Student: The target is the proteinase inhibitor I42 chagasin domain-containing protein from Francisellaceae.

Its sequence is MFRVLGILLVFAPSFALAEMTQKYIDSIYTKPIFLDGNHKTINIALPVDSTDGYRWFLVSPDYDYIRPVSYEHESANIEKSKYGGLDSFKLRAHDRFKKAPQKIILHFECFRPFESNPKIFKKDIIVLSLLN

The starting antibody Fv, numbered sequentially along each chain, is VH: EVQLVQSGAEVKKPGASVKVSCKASGYTLIDYSMHWVRQAPGQGLEWIGKIYLEVDFTTYRRKFQGRVTMTADTSTSTVYMELSSLRSEDTAVYYCARFDVRLIVIDYWGQGTLVTVSS VL: DVQVTQSPSSLSASVGDRVTITCRSSQSLRDVDGIKFLSWYLHKPGKAPQLLIYEASTRASGVPDRFSGSGSGTDFTLTISSLQPEDFATYYCQQYYSWPFTFGQGTKVEIK

In silico complex, binder last:
Amino acid sequence: MFRVLGILLVFAPSFALAEMTQKYIDSIYTKPIFLDGNHKTINIALPVDSTDGYRWFLVSPDYDYIRPVSYEHESANIEKSKYGGLDSFKLRAHDRFKKAPQKIILHFECFRPFESNPKIFKKDIIVLSLLN
Amino acid sequence: EVQLVQSGAEVKKPGASVKVSCKASGYTLIDYSMHWVRQAPGQGLEWIGKIYLEVDFTTYRRKFQGRVTMTADTSTSTVYMELSSLRSEDTAVYYCARFDVRLIVIDYWGQGTLVTVSS
Amino acid sequence: DVQVTQSPSSLSASVGDRVTITCRSSQSLRDVDGIKFLSWYLHKPGKAPQLLIYEASTRASGVPDRFSGSGSGTDFTLTISSLQPEDFATYYCQQYYSWPFTFGQGTKVEIK
């Protein structure tokens, strides 16, 4: 009966990439994003373990108020970043979003899109309209 | 008033490293990304890379990968760019530049830091 | 990478002249809503570059009315309607449609 193999774990070469965790994702974008009269587009950039096949998806925004207009993936410099990439979403606010003070929650999910029962990371980002 | 104030000019020998600082004021550093751009003598502006503190992300133009490091100290509102293994063609004025995520544009620049690499 | 090319590389002009600088992109900088991700900067030696125009035609805060921008998806123009003494500088266009950001080679506007 083997109690412990001494876990010949491969101590990964120190600190190449941090594994994506829900705890880390909960720690970013904790403050609301404010849009006012001159701000019609926002860039949401989310770190992603793209070397492991993960990708962010915008799940169900209220397209009456804020909609996606473009997406771009950026590769990280592995030695200096915690994650393999950055998924960037350009979103555009509809004029009606700025007609009154309003709150929209953007829902994002990160998973491997071709995997059965994938592990899913979630992020909600609050956007507030300001009239001025 | 938004201001980006960079460290002073430096003279370096080939093979050395240089670390340029950019102290930001008039806004919250973590809510924006900071870009670095250089201009060699007789050349145009060349984008080097960016650091985005909100998501702890850096990326560099491929030609600088392996020689450049961008870091920040939020307690002093300062961003740093370090370029190693300097060559004579790295002689340039180096600028920090703020990216406004709501306008989706670089809107404010530092005054520039001349780095001269000579034997 | 998206390339942007300016014309001319330099020009000479007098105070009061109308100046036109062009910028051509290797691909469209226009998104599905018609927003054009092209900016213009003014740069004087020893000074920080200054944002003049973004989204091809929107003046940045504090930029005088004599500066205007226009363009389609690949062809863009900066116009200075009546050149002032402080406008002698080098002008750069920049695309920010996709990473990496790229700049035109610059247009130096010199006093005649």
């Amino acid at each position: 009966m083997f109690r412990v193999l001494g876990i010949l774990l491969v101590f990964a070469p120190s600190f190449a990439l941090a594994e994506m965790t829900q705890k880390y994702i909960d720690s970013i974008y904790t403050k609301p994003i404010f849009l006012d009269g001159n701000h019609k587009t926002i860039n949401i950039a989310l770190p992603v373990d793209s070397t492991d096949g993960y990708r962010w998806f915008l799940v169900s925004p209220d397209y009456d108020y804020i909609r996606p207009v473009s997406y771009e993936h950026e590769s990280a410099n592995i030695e200096k970043s915690k994650y393999g990439g950055l998924d960037s979403f350009k979103l555009r606010a509809h004029d009606r979003f700025k007609k009154a003070p309003q709150k929209i929650i953007l829902h994002f999910e990160c998973f491997r899109p071709f995997e059965s029962n994938p592990k899913i990371f979630k992020k909600d980002i609050i956007v507030l309209s300001l009239l001025n | 008033e938004v201001q980006l104030v960079q460290s002073g000019a430096e003279v370096k020998k080939p093979g050395a490293s240089v670390k340029v600082s950019c102290k930001a004021s008039g806004y919250t550093l973590i809510d924006y990304s900071m870009h670095w751009v250089r201009q060699a003598p007789g050349q145009g502006l060349e984008w080097i890379g960016k650091i985005y503190l909100e998501v702890d992300f850096t990326t560099y133009r491929r030609k600088f990968q392996g020689r450049v490091t961008m870091t920040a100290d939020t307690s002093t509102s300062t961003v740093y760019m370090e370029l190693s293994s300097l060559r004579s063609e790295d002689t340039a004025v180096y600028y920090c530049a703020r990216f406004d995520v709501r306008l989706i544009v670089i809107d404010y620049w530092g005054q520039g830091t001349l780095v001269t690499v000579s034997s | 990478d998206v390339q942007v090319t300016q014309s001319p590389s330099s020009l000479s002009a007098s105070v009061g002249d109308r100046v036109t600088i062009t910028c051509r992109s290797s691909q469209s900088l226009r998104d599905v809503d018609g927003i054009k991700f092209l900016s213009w900067y003014l740069h004087k030696p020893g000074k920080a570059p200054q944002l003049l125009i973004y989204e091809a035609s929107t003046r940045a805060s504090g930029v005088p009315d004599r500066f205007s921008g226009s363009g389609s998806g690949t062809d863009f123009t900066l116009t200075i309607s009546s050149l002032q003494p402080e406008d002698f500088a080098t002008y750069y266009c920049q695309q920010y449609y996709s990473w990496p950001f790229t700049f035109g080679q610059g247009t130096k506007v010199e006093i005649k």

Tutor: All the structures and binding effects we discuss are computed predictions, not measurements.

Student: What does H:T58A, in the heavy chain's CDR-H2, do?

Tutor: It ranks higher and becomes the running best. H:T58 only grazes the target's A76, N77, K80 and S81, and alanine keeps just the light touch on A76. Next door, H:F57 gains packing against target P47, and H:T59 against E74 and L86, although H:Q65 and H:I104 lose packing on N77 and K90, respectively. The smaller side chain may let its neighbours settle closer.

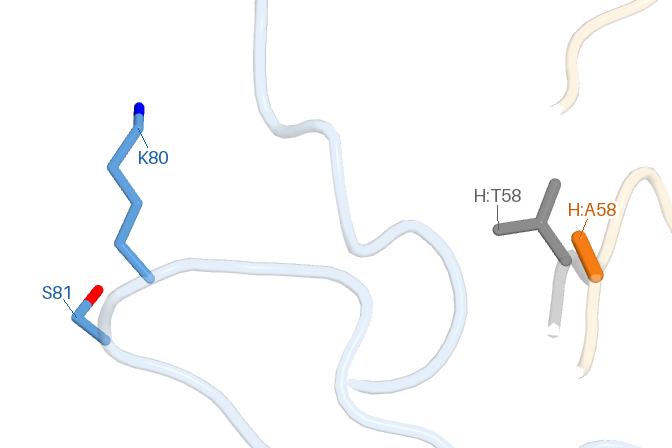
H:T58A is shown near target K80 and S81, with the old side chain gray, the new one orange and target residues blue. Only one of the repeated predictions is pictured each time, with dashes for its possible hydrogen bonds; the text counts only contacts that most of the models share.

Student: What about H:E54L, in the same loop?

Tutor: That is predicted to impair binding, so glutamate stays. H:E54 lies against target Y29 and hydrogen-bonds to its backbone. Leucine rests on I28 and Y29 but cannot make that bond. Elsewhere, H:D31 gains a salt bridge to K31, while H:T59 loses a hydrogen bond to E74. The new contacts apparently do not make up for the lost ones.

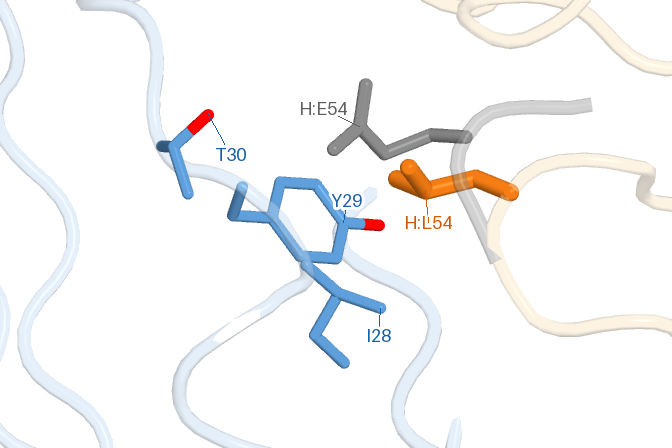
H:E54L is shown with target I28, Y29 and T30.

Student: How does H:R102S, in CDR-H3, fare?

Tutor: It ranks far lower and is dropped. H:R102 hydrogen-bonds to the backbone of target F34 and lies along L35 and H39. Serine is probably too short to do either, though the variant has no reliable pose from which to read contacts.

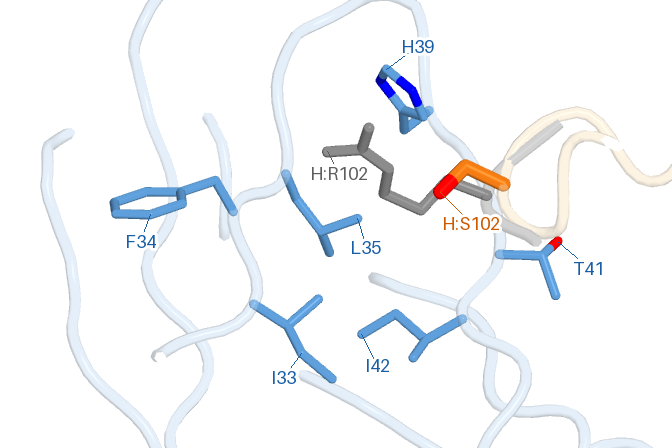
H:R102S appears near target F34, L35 and H39.

Student: And H:R102L?

Tutor: It also falls far below the running best, with no dependable placement on the target. Leucine offers more hydrophobic surface than serine, but its side chain cannot donate a hydrogen bond to F34. Moderate nonpolar bulk seems insufficient here.

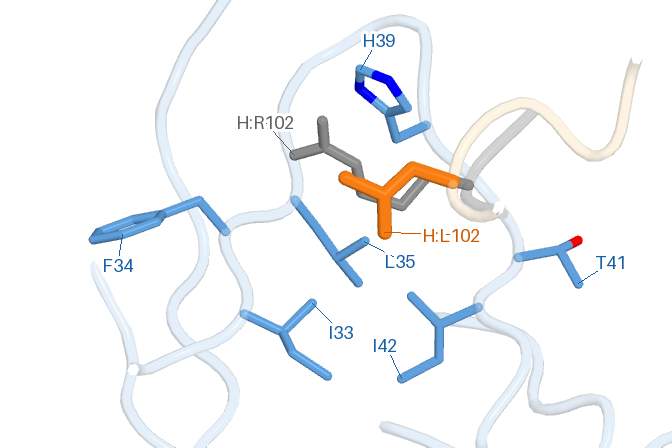
H:R102L appears near target F34, L35 and H39.

Student: What happens with L:F37R, in the light chain's CDR-L1?

Tutor: Predicted binding is much worse, so phenylalanine stays. Its ring sits against K90 on a target strand. Arginine would remove that aromatic surface and put a positive charge beside the lysine. Repulsion is plausible, but the variant's pose is too uncertain to confirm it.

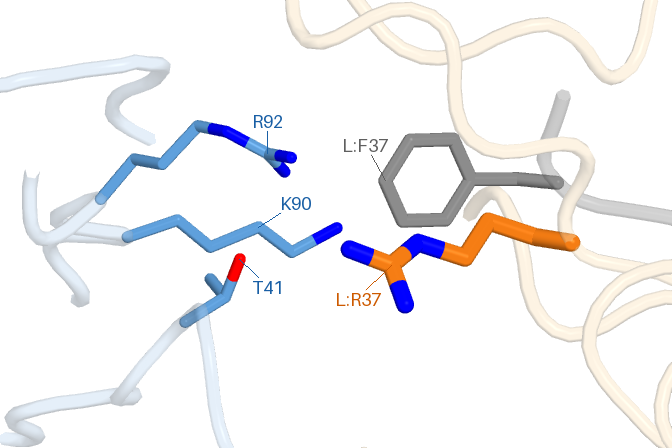
L:F37R is drawn with target T41, K90 and R92.

Student: What does H:E54W do?

Tutor: It ranks far lower and is set aside. Glutamate's hydrogen bond to the Y29 backbone is presumably lost, and a bulky indole may be hard to fit against that target loop in this design. No trustworthy pose shows where the ring goes.

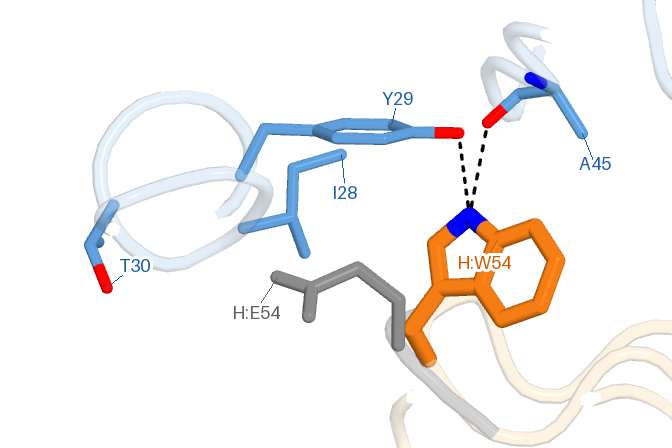
H:E54W is drawn with target I28, Y29, T30 and A45.

Student: And an aromatic ring in CDR-H3, H:R102Y?

Tutor: This is predicted to impair binding severely, leaving the running best unchanged. The complex is again uncertain. Tyrosine can both pack and donate a hydrogen bond, yet it fails to replace arginine, as do serine and leucine. That suggests the site around target F34 and H39 prefers arginine's combination of reach, flexibility and a charged tip.

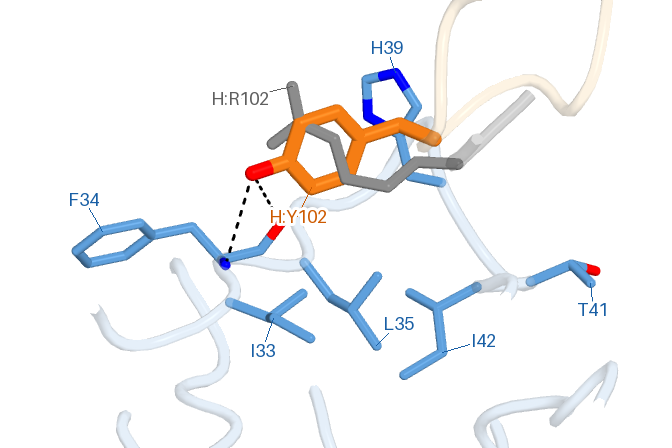
H:R102Y appears near target F34, L35 and H39.

Student: What about L:D33K, in CDR-L1?

Tutor: It drops far down the ranking and is not kept. L:D33 forms salt bridges with target R67 and R92. Lysine would likely turn that attraction into repulsion, although the variant cannot be placed with confidence.

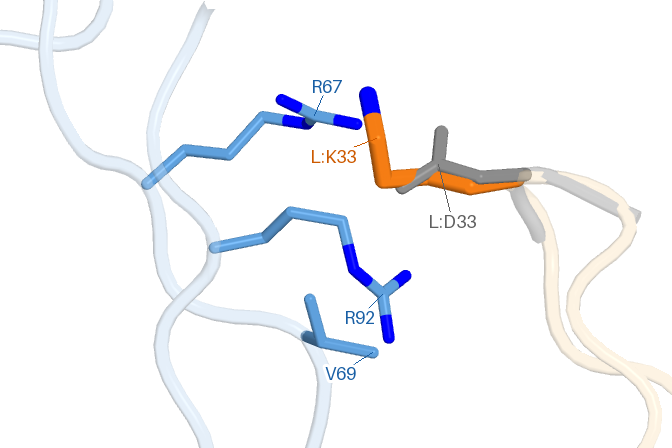
L:D33K, laid onto the earlier design's pose, is shown with target R67, V69 and R92.

Student: How does H:Y52A, in CDR-H2, compare?

Tutor: It ranks far lower, so tyrosine remains. H:Y52 hydrogen-bonds to target N43 and covers A45 and L86. No reliable pose emerges for alanine, but its methyl group would probably leave that hydrophobic strand surface poorly covered.

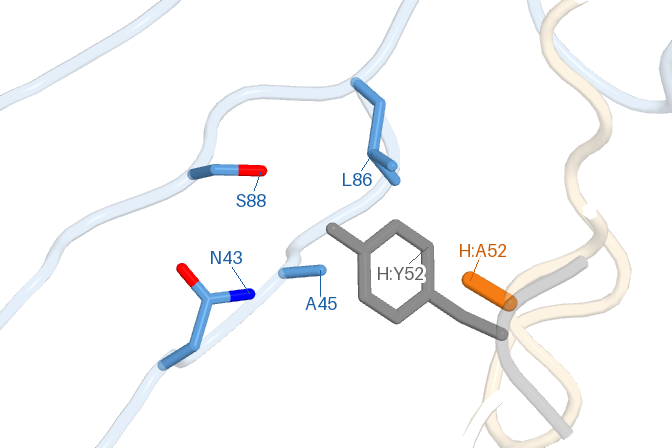
H:Y52A is shown with target N43, A45, L86 and S88.

Student: What does the combination H:K50Y+H:E54F+H:V101Y give?

Tutor: A large loss in predicted binding, and none of it carries forward. In the running best, H:K50 in CDR-H2 forms a salt bridge with target E74, H:E54 bonds to the Y29 backbone, and H:V101 in CDR-H3 pairs backbone to backbone with N43. The aromatic replacements remove the charge facing E74 and add bulk at each site. With simultaneous edits and no credible pose, this step cannot assign blame to any one.

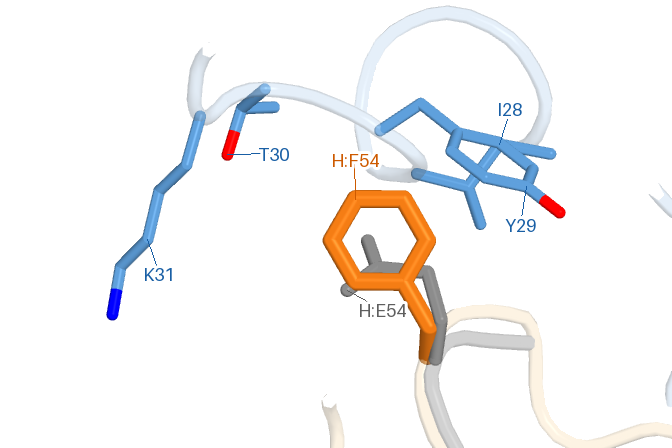
H:E54F, with the variant laid onto the earlier design's pose, is shown near target I28, Y29, T30 and K31.

Student: And L:W99Y, in CDR-L3?

Tutor: It is predicted to improve binding and joins H:T58A in the running best. Like tryptophan, tyrosine lies against target E72 and E74, with its backbone hydrogen-bonded to E72. Elsewhere, H:R102 loses its packing on L35. A smaller, more polar ring may suit this acidic patch, but the contacts themselves do not explain the gain.

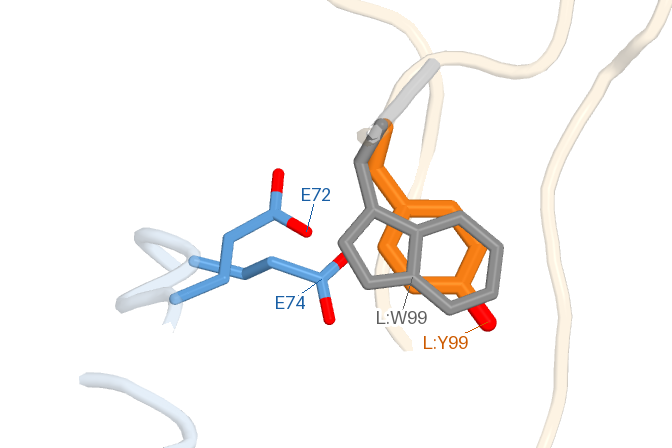
L:W99Y is drawn with target E72 and E74.

Student: What does H:E54L do on this new background?

Tutor: It ranks far lower and is again discarded. Leucine still cannot supply glutamate's bond to the target Y29 backbone, and now the whole pose is uncertain. The contacts do not reveal why the penalty is larger with L:Y99 present.

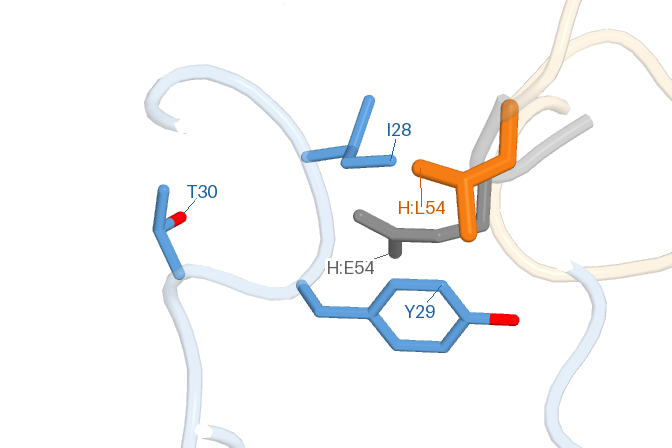
H:E54L is drawn beside target I28, Y29 and T30.

Student: What about H:E54L+H:A58I+L:V32Y?

Tutor: Together they rank higher, and all three enter the running best. H:L54 keeps the packing on target Y29 without the hydrogen bond. Where H:A58 only brushed A76, H:I58 uses its backbone to hydrogen-bond with S81 and with the backbone of N77. In CDR-L1, L:Y32 retains valine's contact with V69 and adds a hydrogen bond to the P68 backbone.

The pose also shifts. H:D31 gains a salt bridge to K31, H:D56 bonds to Y24, and H:V55 trades I28 for L86, while H:Y52 loses its bond to N43 and its packing on L86. Since H:E54L alone ranks lower, its companions probably compensate for it or change its setting, but neither can be credited individually.

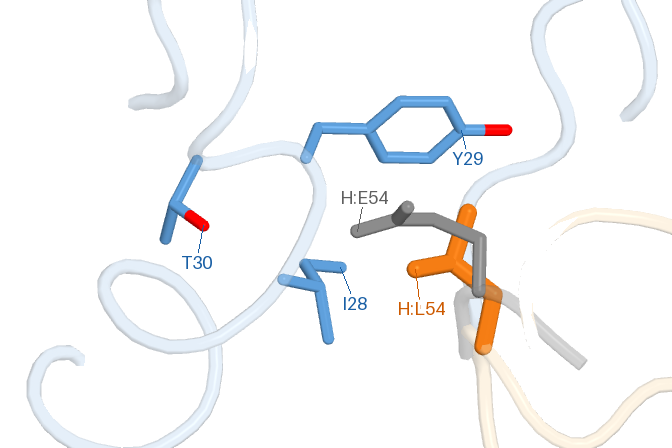
H:E54L is shown beside target I28, Y29 and T30.

Student: How does H:Y52I+H:L54W+H:V101N fare?

Tutor: It ranks far below the running best and is dropped. H:Y52 rested on target A45, whereas isoleucine only skims L86. H:W54 keeps leucine's packing on Y29, reaches A45, and makes hydrogen bonds involving Y24, Y29 and A45. H:N101 retains the backbone pairing with N43 and adds packing there. Meanwhile, H:V55 loses its packing on Y29, and H:D56 its bond and packing with Y24. The rearrangement of CDR-H2 may cost more than tryptophan supplies: a well-connected residue does not guarantee a better interface.

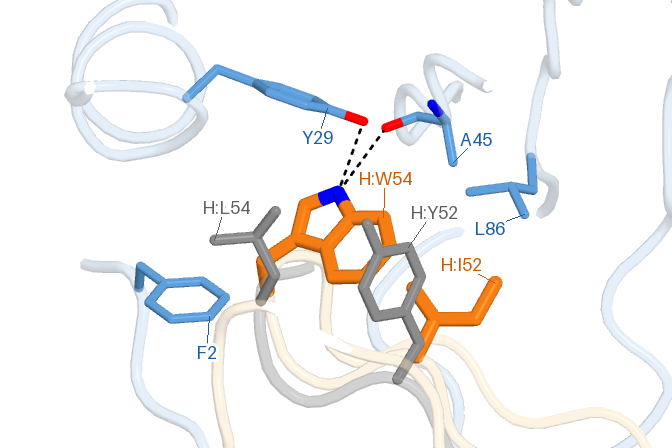
H:L54W and H:Y52I are drawn with target F2, Y29, A45 and L86.

Student: And H:V101N by itself?

Tutor: Predicted binding improves, and the edit is kept. Asparagine preserves valine's backbone pairing with target N43 while adding another hydrogen bond and packing against that residue. An amide can both donate and accept hydrogen bonds, which plausibly suits a facing asparagine. The gain comes despite lost packing of H:V55 on Y29, H:D56 on Y24 and L:Y32 on V69. It also suggests that the previous step's loss involves one or both CDR-H2 edits.

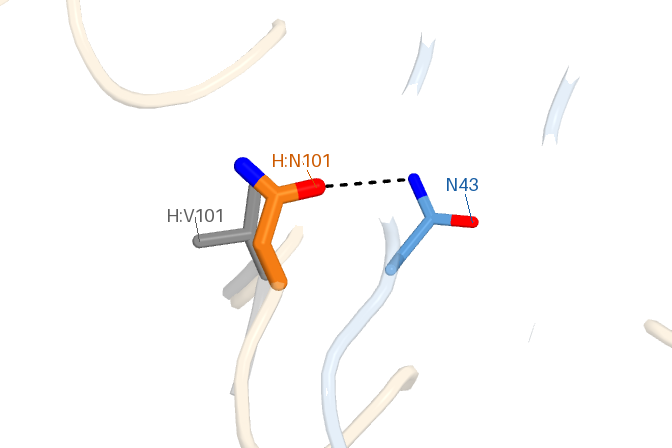
H:V101N is shown with target N43.

Student: Which design is best overall?

Tutor: The one from that step, which ranks far above the start and has a confidently predicted interface. Relative to the start, it carries H:E54L+H:T58I+H:V101N+L:V32Y+L:W99Y.

Its sequence is VH: EVQLVQSGAEVKKPGASVKVSCKASGYTLIDYSMHWVRQAPGQGLEWIGKIYLLVDFITYRRKFQGRVTMTADTSTSTVYMELSSLRSEDTAVYYCARFDNRLIVIDYWGQGTLVTVSS VL: DVQVTQSPSSLSASVGDRVTITCRSSQSLRDYDGIKFLSWYLHKPGKAPQLLIYEASTRASGVPDRFSGSGSGTDFTLTISSLQPEDFATYYCQQYYSYPFTFGQGTKVEIK

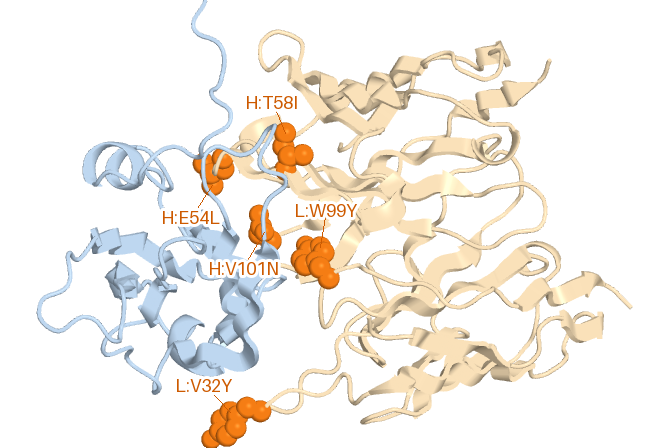
The whole final complex is shown with the target pale blue, the binder pale orange and side chains that differ from the start as orange spheres.

Student: So what does this target want from a binder?

Tutor: In CDR-H3, the predictions favor asparagine at H:101 facing target N43, and arginine at H:102 reaching the F34 backbone. In CDR-H2, they favor tyrosine at H:52 over A45. The modelled interface also rests on the positive H:K50 opposite E74, the H:F57 ring against E74 to A76 and L86, and backbone bonds from H:I58 to N77 and S81, though no step isolates these contributions. In the light chain, they favor an acid at L:33 near R67, phenylalanine at L:37 against K90, and tyrosine over tryptophan at L:99 beside E72 and E74.

They disfavor positive charges at L:33 and L:37, trimming H:Y52 to alanine, and replacing H:R102 with serine, leucine or tyrosine. Every variant with an aromatic at H:54 ranks far lower, and leucine there is favored only in company with H:I58 and L:Y32, so that position is best judged in the context of the whole pose.